Editing a nanobody against a Zhouia lipocalin-like protein

The starting design was a 124-residue nanobody modelled against the strands and adjoining loops of a lipocalin-like domain-containing protein from Zhouia.

Target sequence: MPINKLPKSVLLFTTATLLSCNSNNLENKIAKDWQVTKMQRYVKVTSNGFAPMDIDISPKTSYNFKKDGKTEIITQLGSKMDGTWKNIDSTIIITAMGEKKSFKIDSISDTSMLLSSNTFKFYLRKKVQN

Starting nanobody: QVQLVESGGGLVQAGDSLTLSCAASGRSIGTYTMGWFRQHPGKEREFVASILSRGGRTYYADSVKGRFTISRDDVKNMVYLQMNSLKPEDTAVYYCAAFGVSDAALPLRLEDYWGQGTQVTVSS

Predicted structure:
Amino acid sequence: MPINKLPKSVLLFTTATLLSCNSNNLENKIAKDWQVTKMQRYVKVTSNGFAPMDIDISPKTSYNFKKDGKTEIITQLGSKMDGTWKNIDSTIIITAMGEKKSFKIDSISDTSMLLSSNTFKFYLRKKVQN
Amino acid sequence: QVQLVESGGGLVQAGDSLTLSCAASGRSIGTYTMGWFRQHPGKEREFVASILSRGGRTYYADSVKGRFTISRDDVKNMVYLQMNSLKPEDTAVYYCAAFGVSDAALPLRLEDYWGQGTQVTVSS
Repeated sequence: MPINKLPKSVLLFTTATLLSCNSNNLENKIAKDWQVTKMQRYVKVTSNGFAPMDIDISPKTSYNFKKDGKTEIITQLGSKMDGTWKNIDSTIIITAMGEKKSFKIDSISDTSMLLSSNTFKFYLRKKVQN
Repeated sequence: QVQLVESGGGLVQAGDSLTLSCAASGRSIGTYTMGWFRQHPGKEREFVASILSRGGRTYYADSVKGRFTISRDDVKNMVYLQMNSLKPEDTAVYYCAAFGVSDAALPLRLEDYWGQGTQVTVSS
């Protein structure tokens, strides 16, 4: 009965290789100076669902994730804040002002990133430098 | 820090119009997204309309599009909801809300303020 050939050893090897490669590439993509172009929160709109509602933000709002694990933040109101960051799997953890917050990376490319938490959704684009 | 007081609710007939007002005090609403929500008896609060501070862009629930209009007057610190062609299903308590953020927390600590609500009753 040859139909039960188990590919587990192949799958395990392939899975380990993919996880290692993805972690390195992801941190390099995150470590940029990002402008926040839109910020939303979730509001219940029906018994079955939530919809995002735009939040007004300063046009200067930005997150600079540095390669040394530091972050410089210009908040949605334009204030400056310093902290640290790290990436674990598809999550960014930011620590600042004695608080720790986790954000899921919903999508990321070389020029854009979408972050979310239970409360907020952030649309980020790589800052264009002069 | 922001207090919101709604007014203008009441009992009306189907097809009538009403204007709800929301008076804000304590701080200027100029940096807040302002909204109207409503709560039908025995149900959760639902979104009606919102208006951004920057650019004044407006958003409406599908059930009220074309009938309701939100506006704001930041000089008077007022928000309005013009309700036309009222229907019995518009019967609810209407709440004004202000949605801001604090720069003392990461990320964005919500500064949400809610009024006490005003009753709108539409009889057939």

All structures here were predicted, and each effect came from comparing computed interfaces rather than from measurement. Residues are numbered sequentially along each chain, not by an antibody scheme.

The binder's CDR1 and CDR2 lay along target M53 to I57, while its framework met target V43 to V45. CDR3 covered a largely hydrophobic surface including target M39, I73 and F120, and formed salt bridges with target R41 and E99. Each candidate was built from and compared with the best design so far, called the reference.

The first candidate combined T31R, R57K and L110F, and computed binding went up. In CDR3, L110 had rested against target R41, T119 and F120; the phenylalanine exchanged T119 for M39. An aromatic ring plausibly suits that methionine and phenylalanine surface. Binder R31 only grazed the target and K57 made no lasting contact, but contacts also shifted elsewhere, so no single edit can take the credit. All three were carried forward.

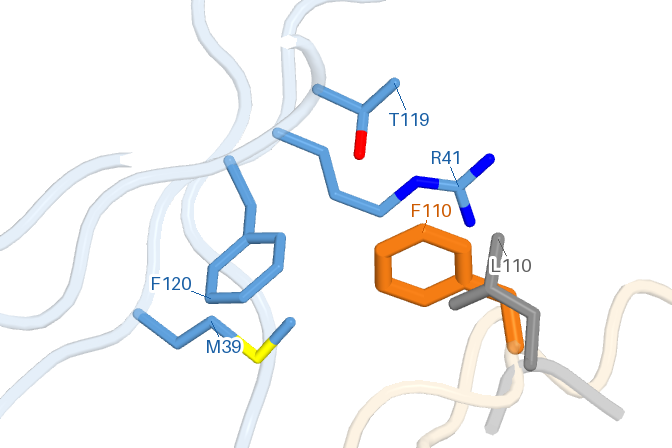
L110F beside target M39, R41, T119 and F120, with the old side chain gray, the new one orange and target residues blue. Each close-up shows one of several predicted models, with close polar atoms joined by dashes; some don't hold up in repeat predictions, and the text doesn't count them.

T33R with Y59H was expected to hurt. In CDR1, T33 had touched target I55 and hydrogen-bonded to D56, while Y59 in CDR2 hydrogen-bonded to target D54. Arginine may be too long for the first site, or histidine too short for the second. The candidate could not be placed reliably, leaving its new contacts unknown.

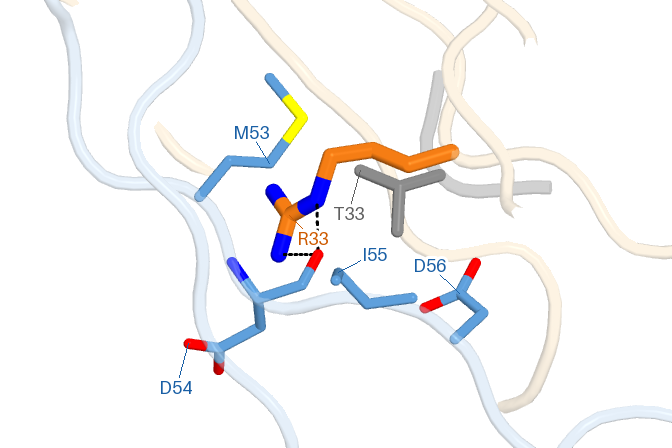
T33R near target M53, D54, I55 and D56.

With S53R alone, computed binding went down. This CDR2 serine had held target D56 through both backbone and side-chain hydrogen bonds. Arginine beside aspartate sounds attractive, but no dependable pose emerged, suggesting that a compact hydrogen-bonding group mattered more than opposite charge.

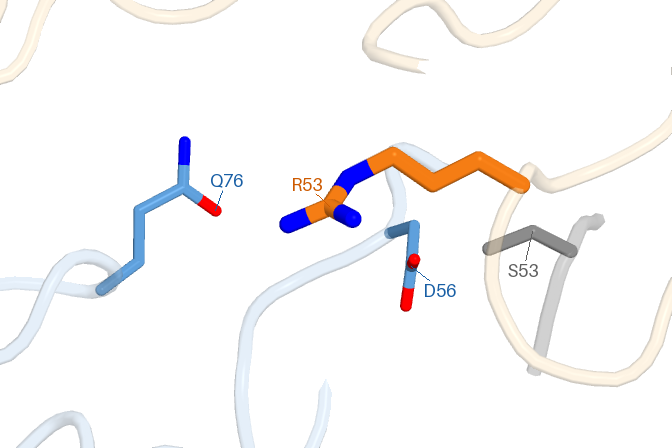
S53R near target D56 and Q76.

T33W also lowered computed binding. The tryptophan's placement was uncertain, but it removed the hydroxyl that had bonded to target D56 and added a large ring. As with arginine, the site beside target I55 probably lacked room.

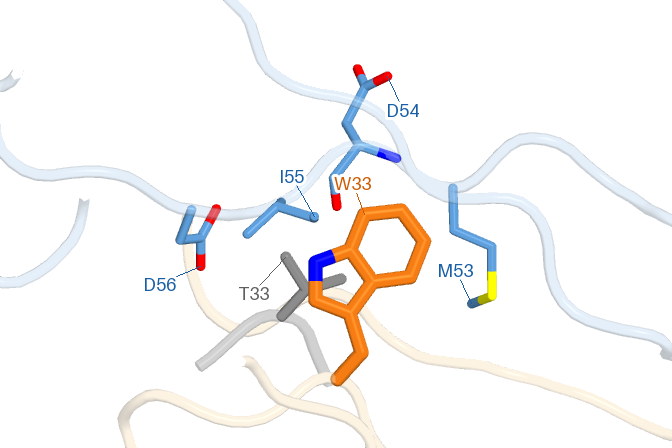
T33W alongside target M53 to D56.

The next candidate carried S50Y, R54Y and D112P, and was expected to hurt greatly. In CDR2, S50 had touched target M53 and the R54 backbone had bonded to target D56; in CDR3, D112 had paired with target R41. Proline cannot keep that salt bridge, and tyrosine could crowd position 50, though without a trustworthy pose these remained possibilities.

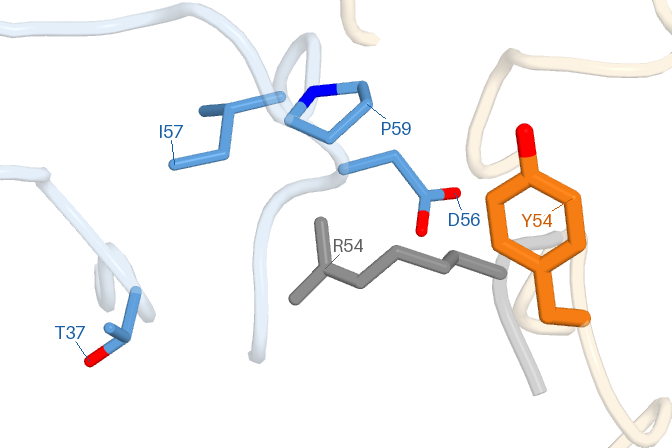
R54Y with target T37, D56, I57 and P59.

Computed binding fell sharply with R31H, F99A and S102T. Binder R31 and S102 had only brushed the target, whereas F99 in CDR3 lay against target M53 and I55. Alanine may have left a hollow beside those hydrophobic residues, but the edits were not separated and the new arrangement was unresolved.

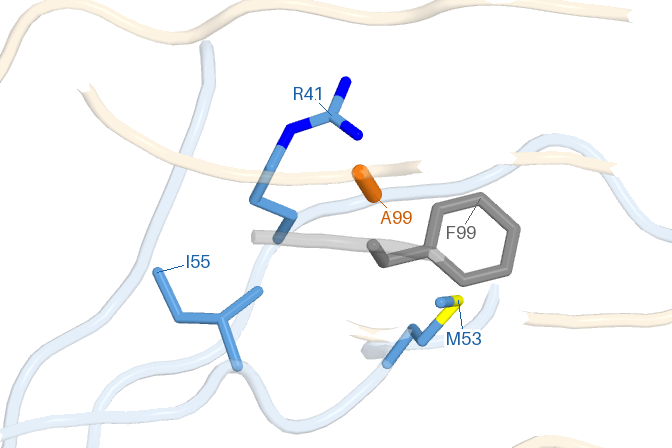
F99A facing target R41, M53 and I55.

L52I together with F99Y sent computed binding down. L52 in CDR2 had stretched across target D54 to D56, near the patch under binder F99. Both edits look conservative, yet isoleucine branches closer to the backbone and tyrosine adds a hydroxyl that needs a partner. Either could have disturbed the fit; the prediction was too uncertain to tell.

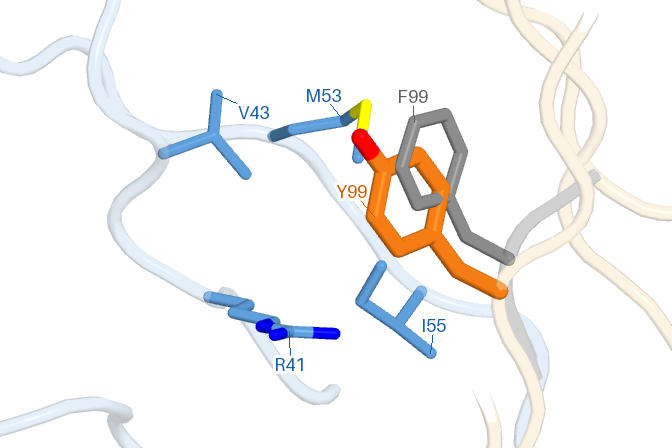
F99Y among target R41, V43, M53 and I55.

Combining S53R, F110Q and D112S was expected to hurt badly. These edits removed the serine bonded to target D56, the ring against target M39 and F120, and the charge paired with target R41. No reliable complex was predicted, perhaps because several attachments were weakened at once.

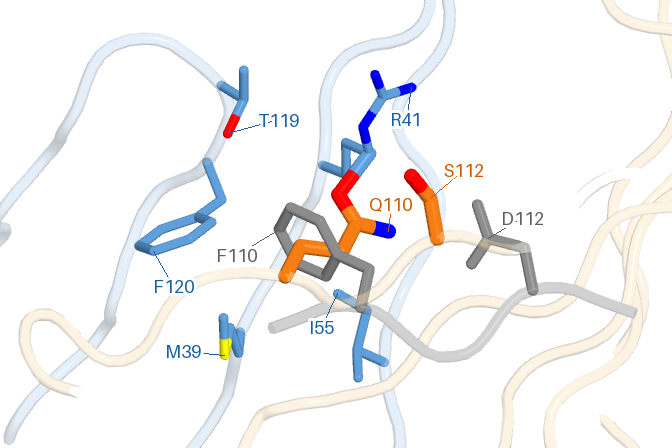
F110Q and D112S near target M39, R41 and F120.

For T33D with L108F, computed binding dropped steeply. Aspartate at binder position 33 would bring a negative charge toward target D56, the threonine's former partner. In CDR3, L108 had leaned on target F120, where a larger ring might not fit. Repulsion and crowding were both plausible, with no settled pose to distinguish them.

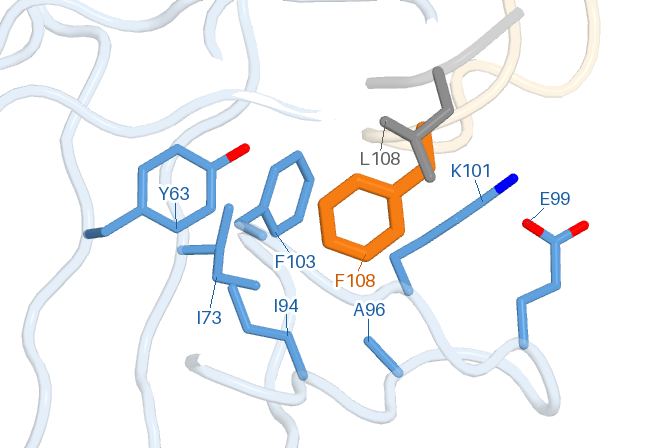
L108F with target Y63, I73, I94 and F103.

R31Y, F99G and F110A together were expected to do considerable harm. Binder R31 had been peripheral, but the two phenylalanines had covered target M53, I55, M39, R41 and F120. Glycine and alanine offer little replacement surface, which may explain why the candidate found no convincing position.

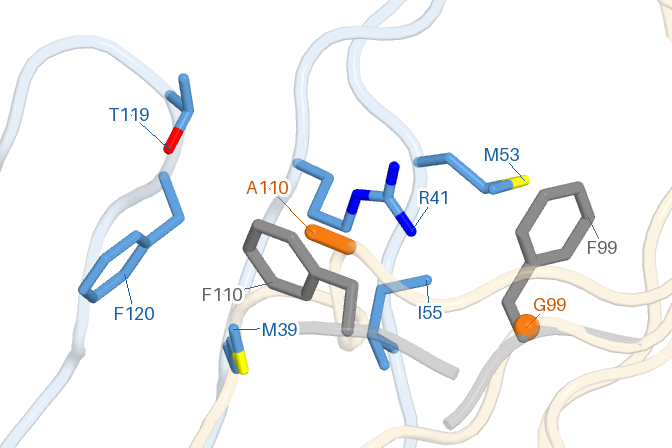
F110A and F99G, laid onto the earlier design's pose, near target M39, R41, M53, I55 and F120.

With Y32N, D103W and A104S, computed binding declined. Binder Y32 and A104 had made little or no contact, while D103 in CDR3 hydrogen-bonded to target T75 and S79 and the backbone of Q76 and L77. The new contacts were uncertain, but tryptophan could hardly reproduce a network built around a small carboxylate.

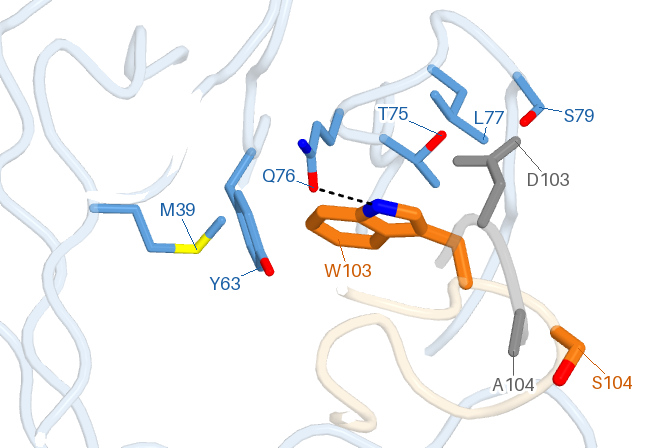
D103W and A104S near target T75, Q76, L77 and S79.

L52F, L106G and P107E left computed binding about the same. Binder F52 kept the leucine's contacts and added target K38. In CDR3, G106 gave up close packing on target I73, A96 and K101, and E107 approached the like charge of target E99, where proline had only skimmed target Y63. The framework gained packing but lost the salt bridge from its E44 to target K44. Gains and losses may have cancelled, and the first candidate remained the reference.

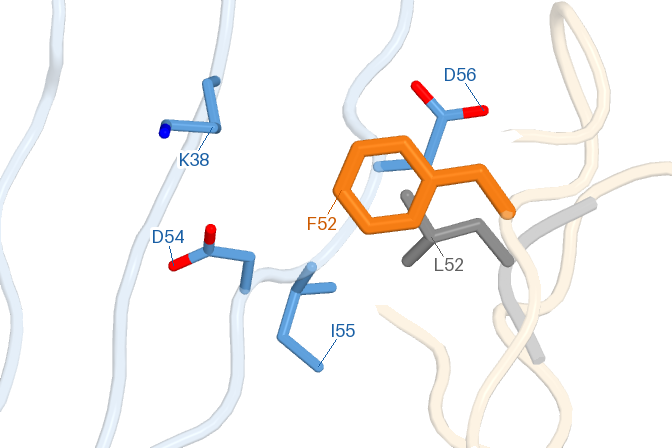
L52F against target K38, D54, I55 and D56.

The single edit F110Y was expected to hurt. It added only a hydroxyl to the ring beside target M39, R41 and F120, yet the pose became unreliable. That site may have offered neither room nor a hydrogen-bond partner for the extra group.

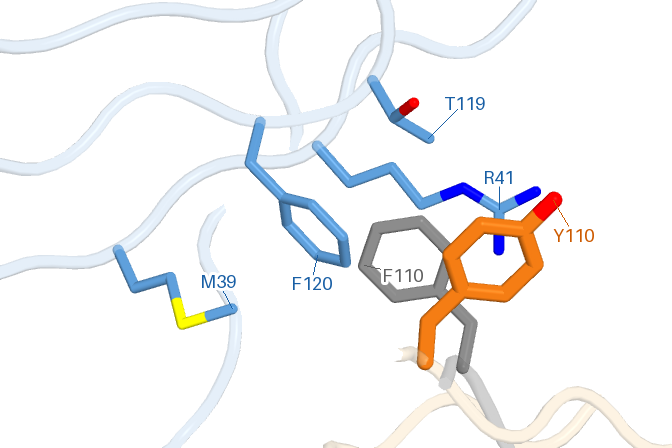
F110Y beside target M39, R41, T119 and F120.

Pairing F99V with D112K brought computed binding far down. Valine has less reach toward target M53 and I55 than phenylalanine, and lysine would face target R41 with a like charge in place of a salt bridge. Charge reversal was a likely contributor, although no firm pose confirmed it.

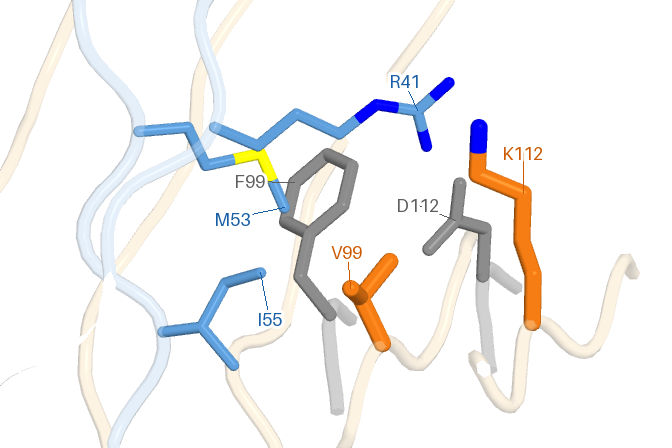
F99V and D112K near target R41, M53 and I55.

With F99L alone, computed binding went up. The leucine touched target R41 and M53 only lightly, where phenylalanine had packed against M53 and I55, and binder F110 gained contact with target T119. These contacts did not clearly explain the gain. Leucine may have eased the fit while keeping hydrophobic reach that alanine, glycine and valine lack, though those, like tyrosine, were tried only alongside other edits. This candidate became the reference.

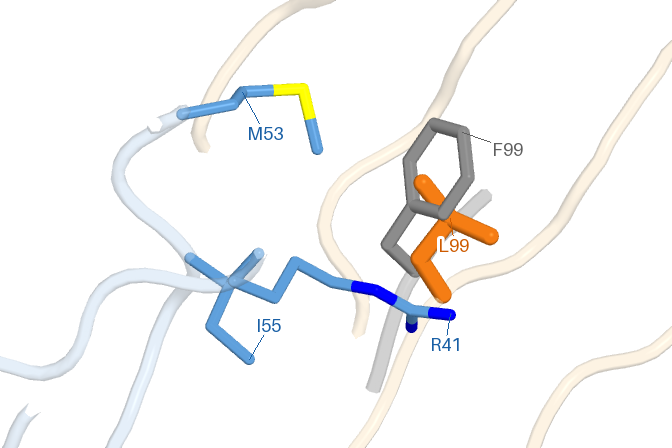
F99L facing target R41, M53 and I55.

A105P with L108G, both in CDR3, was expected to help. Binder A105 had scarcely reached target M81; proline nestled against target I73, M81, A96 and M97, with a backbone hydrogen bond to Y63. Binder L108 had by now rested on target F122, whereas glycine only grazed M39 and F120. Binder P107 gained target F103 and F120, and binder V101 gained target Q76, while binder F110 lost target T119 and F120. Proline's rigidity and glycine's freedom may together have reseated the loop. Both edits joined the reference.

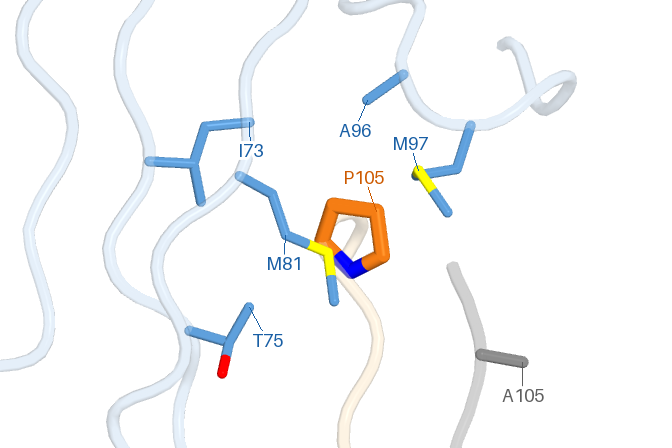
A105P, with the old binder laid onto the new pose, near target I73, M81, A96 and M97.

S28T, G30S and S53R together lowered computed binding greatly. Neither CDR1 position had held a steady contact, while the binder's S53 backbone had bonded to target D56. The candidate had no dependable pose. Arginine was the natural suspect, having been unfavorable alone, but effects on CDR1 shape could not be excluded.

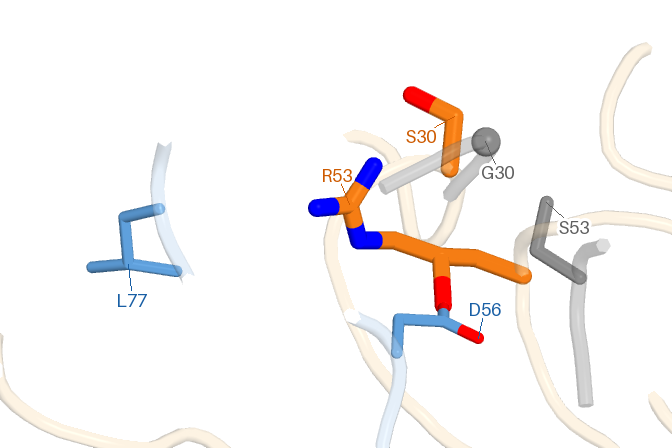
S53R and G30S near target D56 and L77.

The best design therefore carried T31R, R57K, F99L, A105P, L108G and L110F. Its predicted binding was far better than the start's, and its interface was modelled with confidence.

Final nanobody: QVQLVESGGGLVQAGDSLTLSCAASGRSIGRYTMGWFRQHPGKEREFVASILSRGGKTYYADSVKGRFTISRDDVKNMVYLQMNSLKPEDTAVYYCAALGVSDAPLPGRFEDYWGQGTQVTVSS

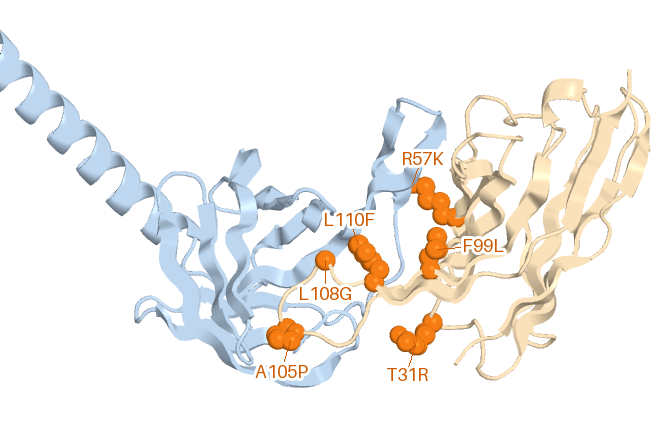
The final complex, with the target pale blue, the binder pale orange and side chains that differ from the start as orange spheres.

Against this target, the predictions favored a CDR3 fitted closely to the hydrophobic strands: binder P105, L106 and P107 over target I73, A96, F103 and F120, with glycine at 108. They preferred leucine at binder position 99 beside target M53, and phenylalanine over tyrosine at 110 beside target M39 and R41.

Around that packing, the favored designs kept small hydroxyl-bearing residues at binder positions 33 and 53 for target D56, with binder L52 and Y59 against target D54. They also kept binder D103 bonded to target T75, and salt bridges from binder E44, R109 and D112 to target K44, E99 and R41, respectively. The predictions argued most directly against bulk at 33 or 53 and an added hydroxyl at 110. Combined edits also suggested avoiding negative charge at 33, very small residues at 99 or 110, and loss of the acids at 103 and 112.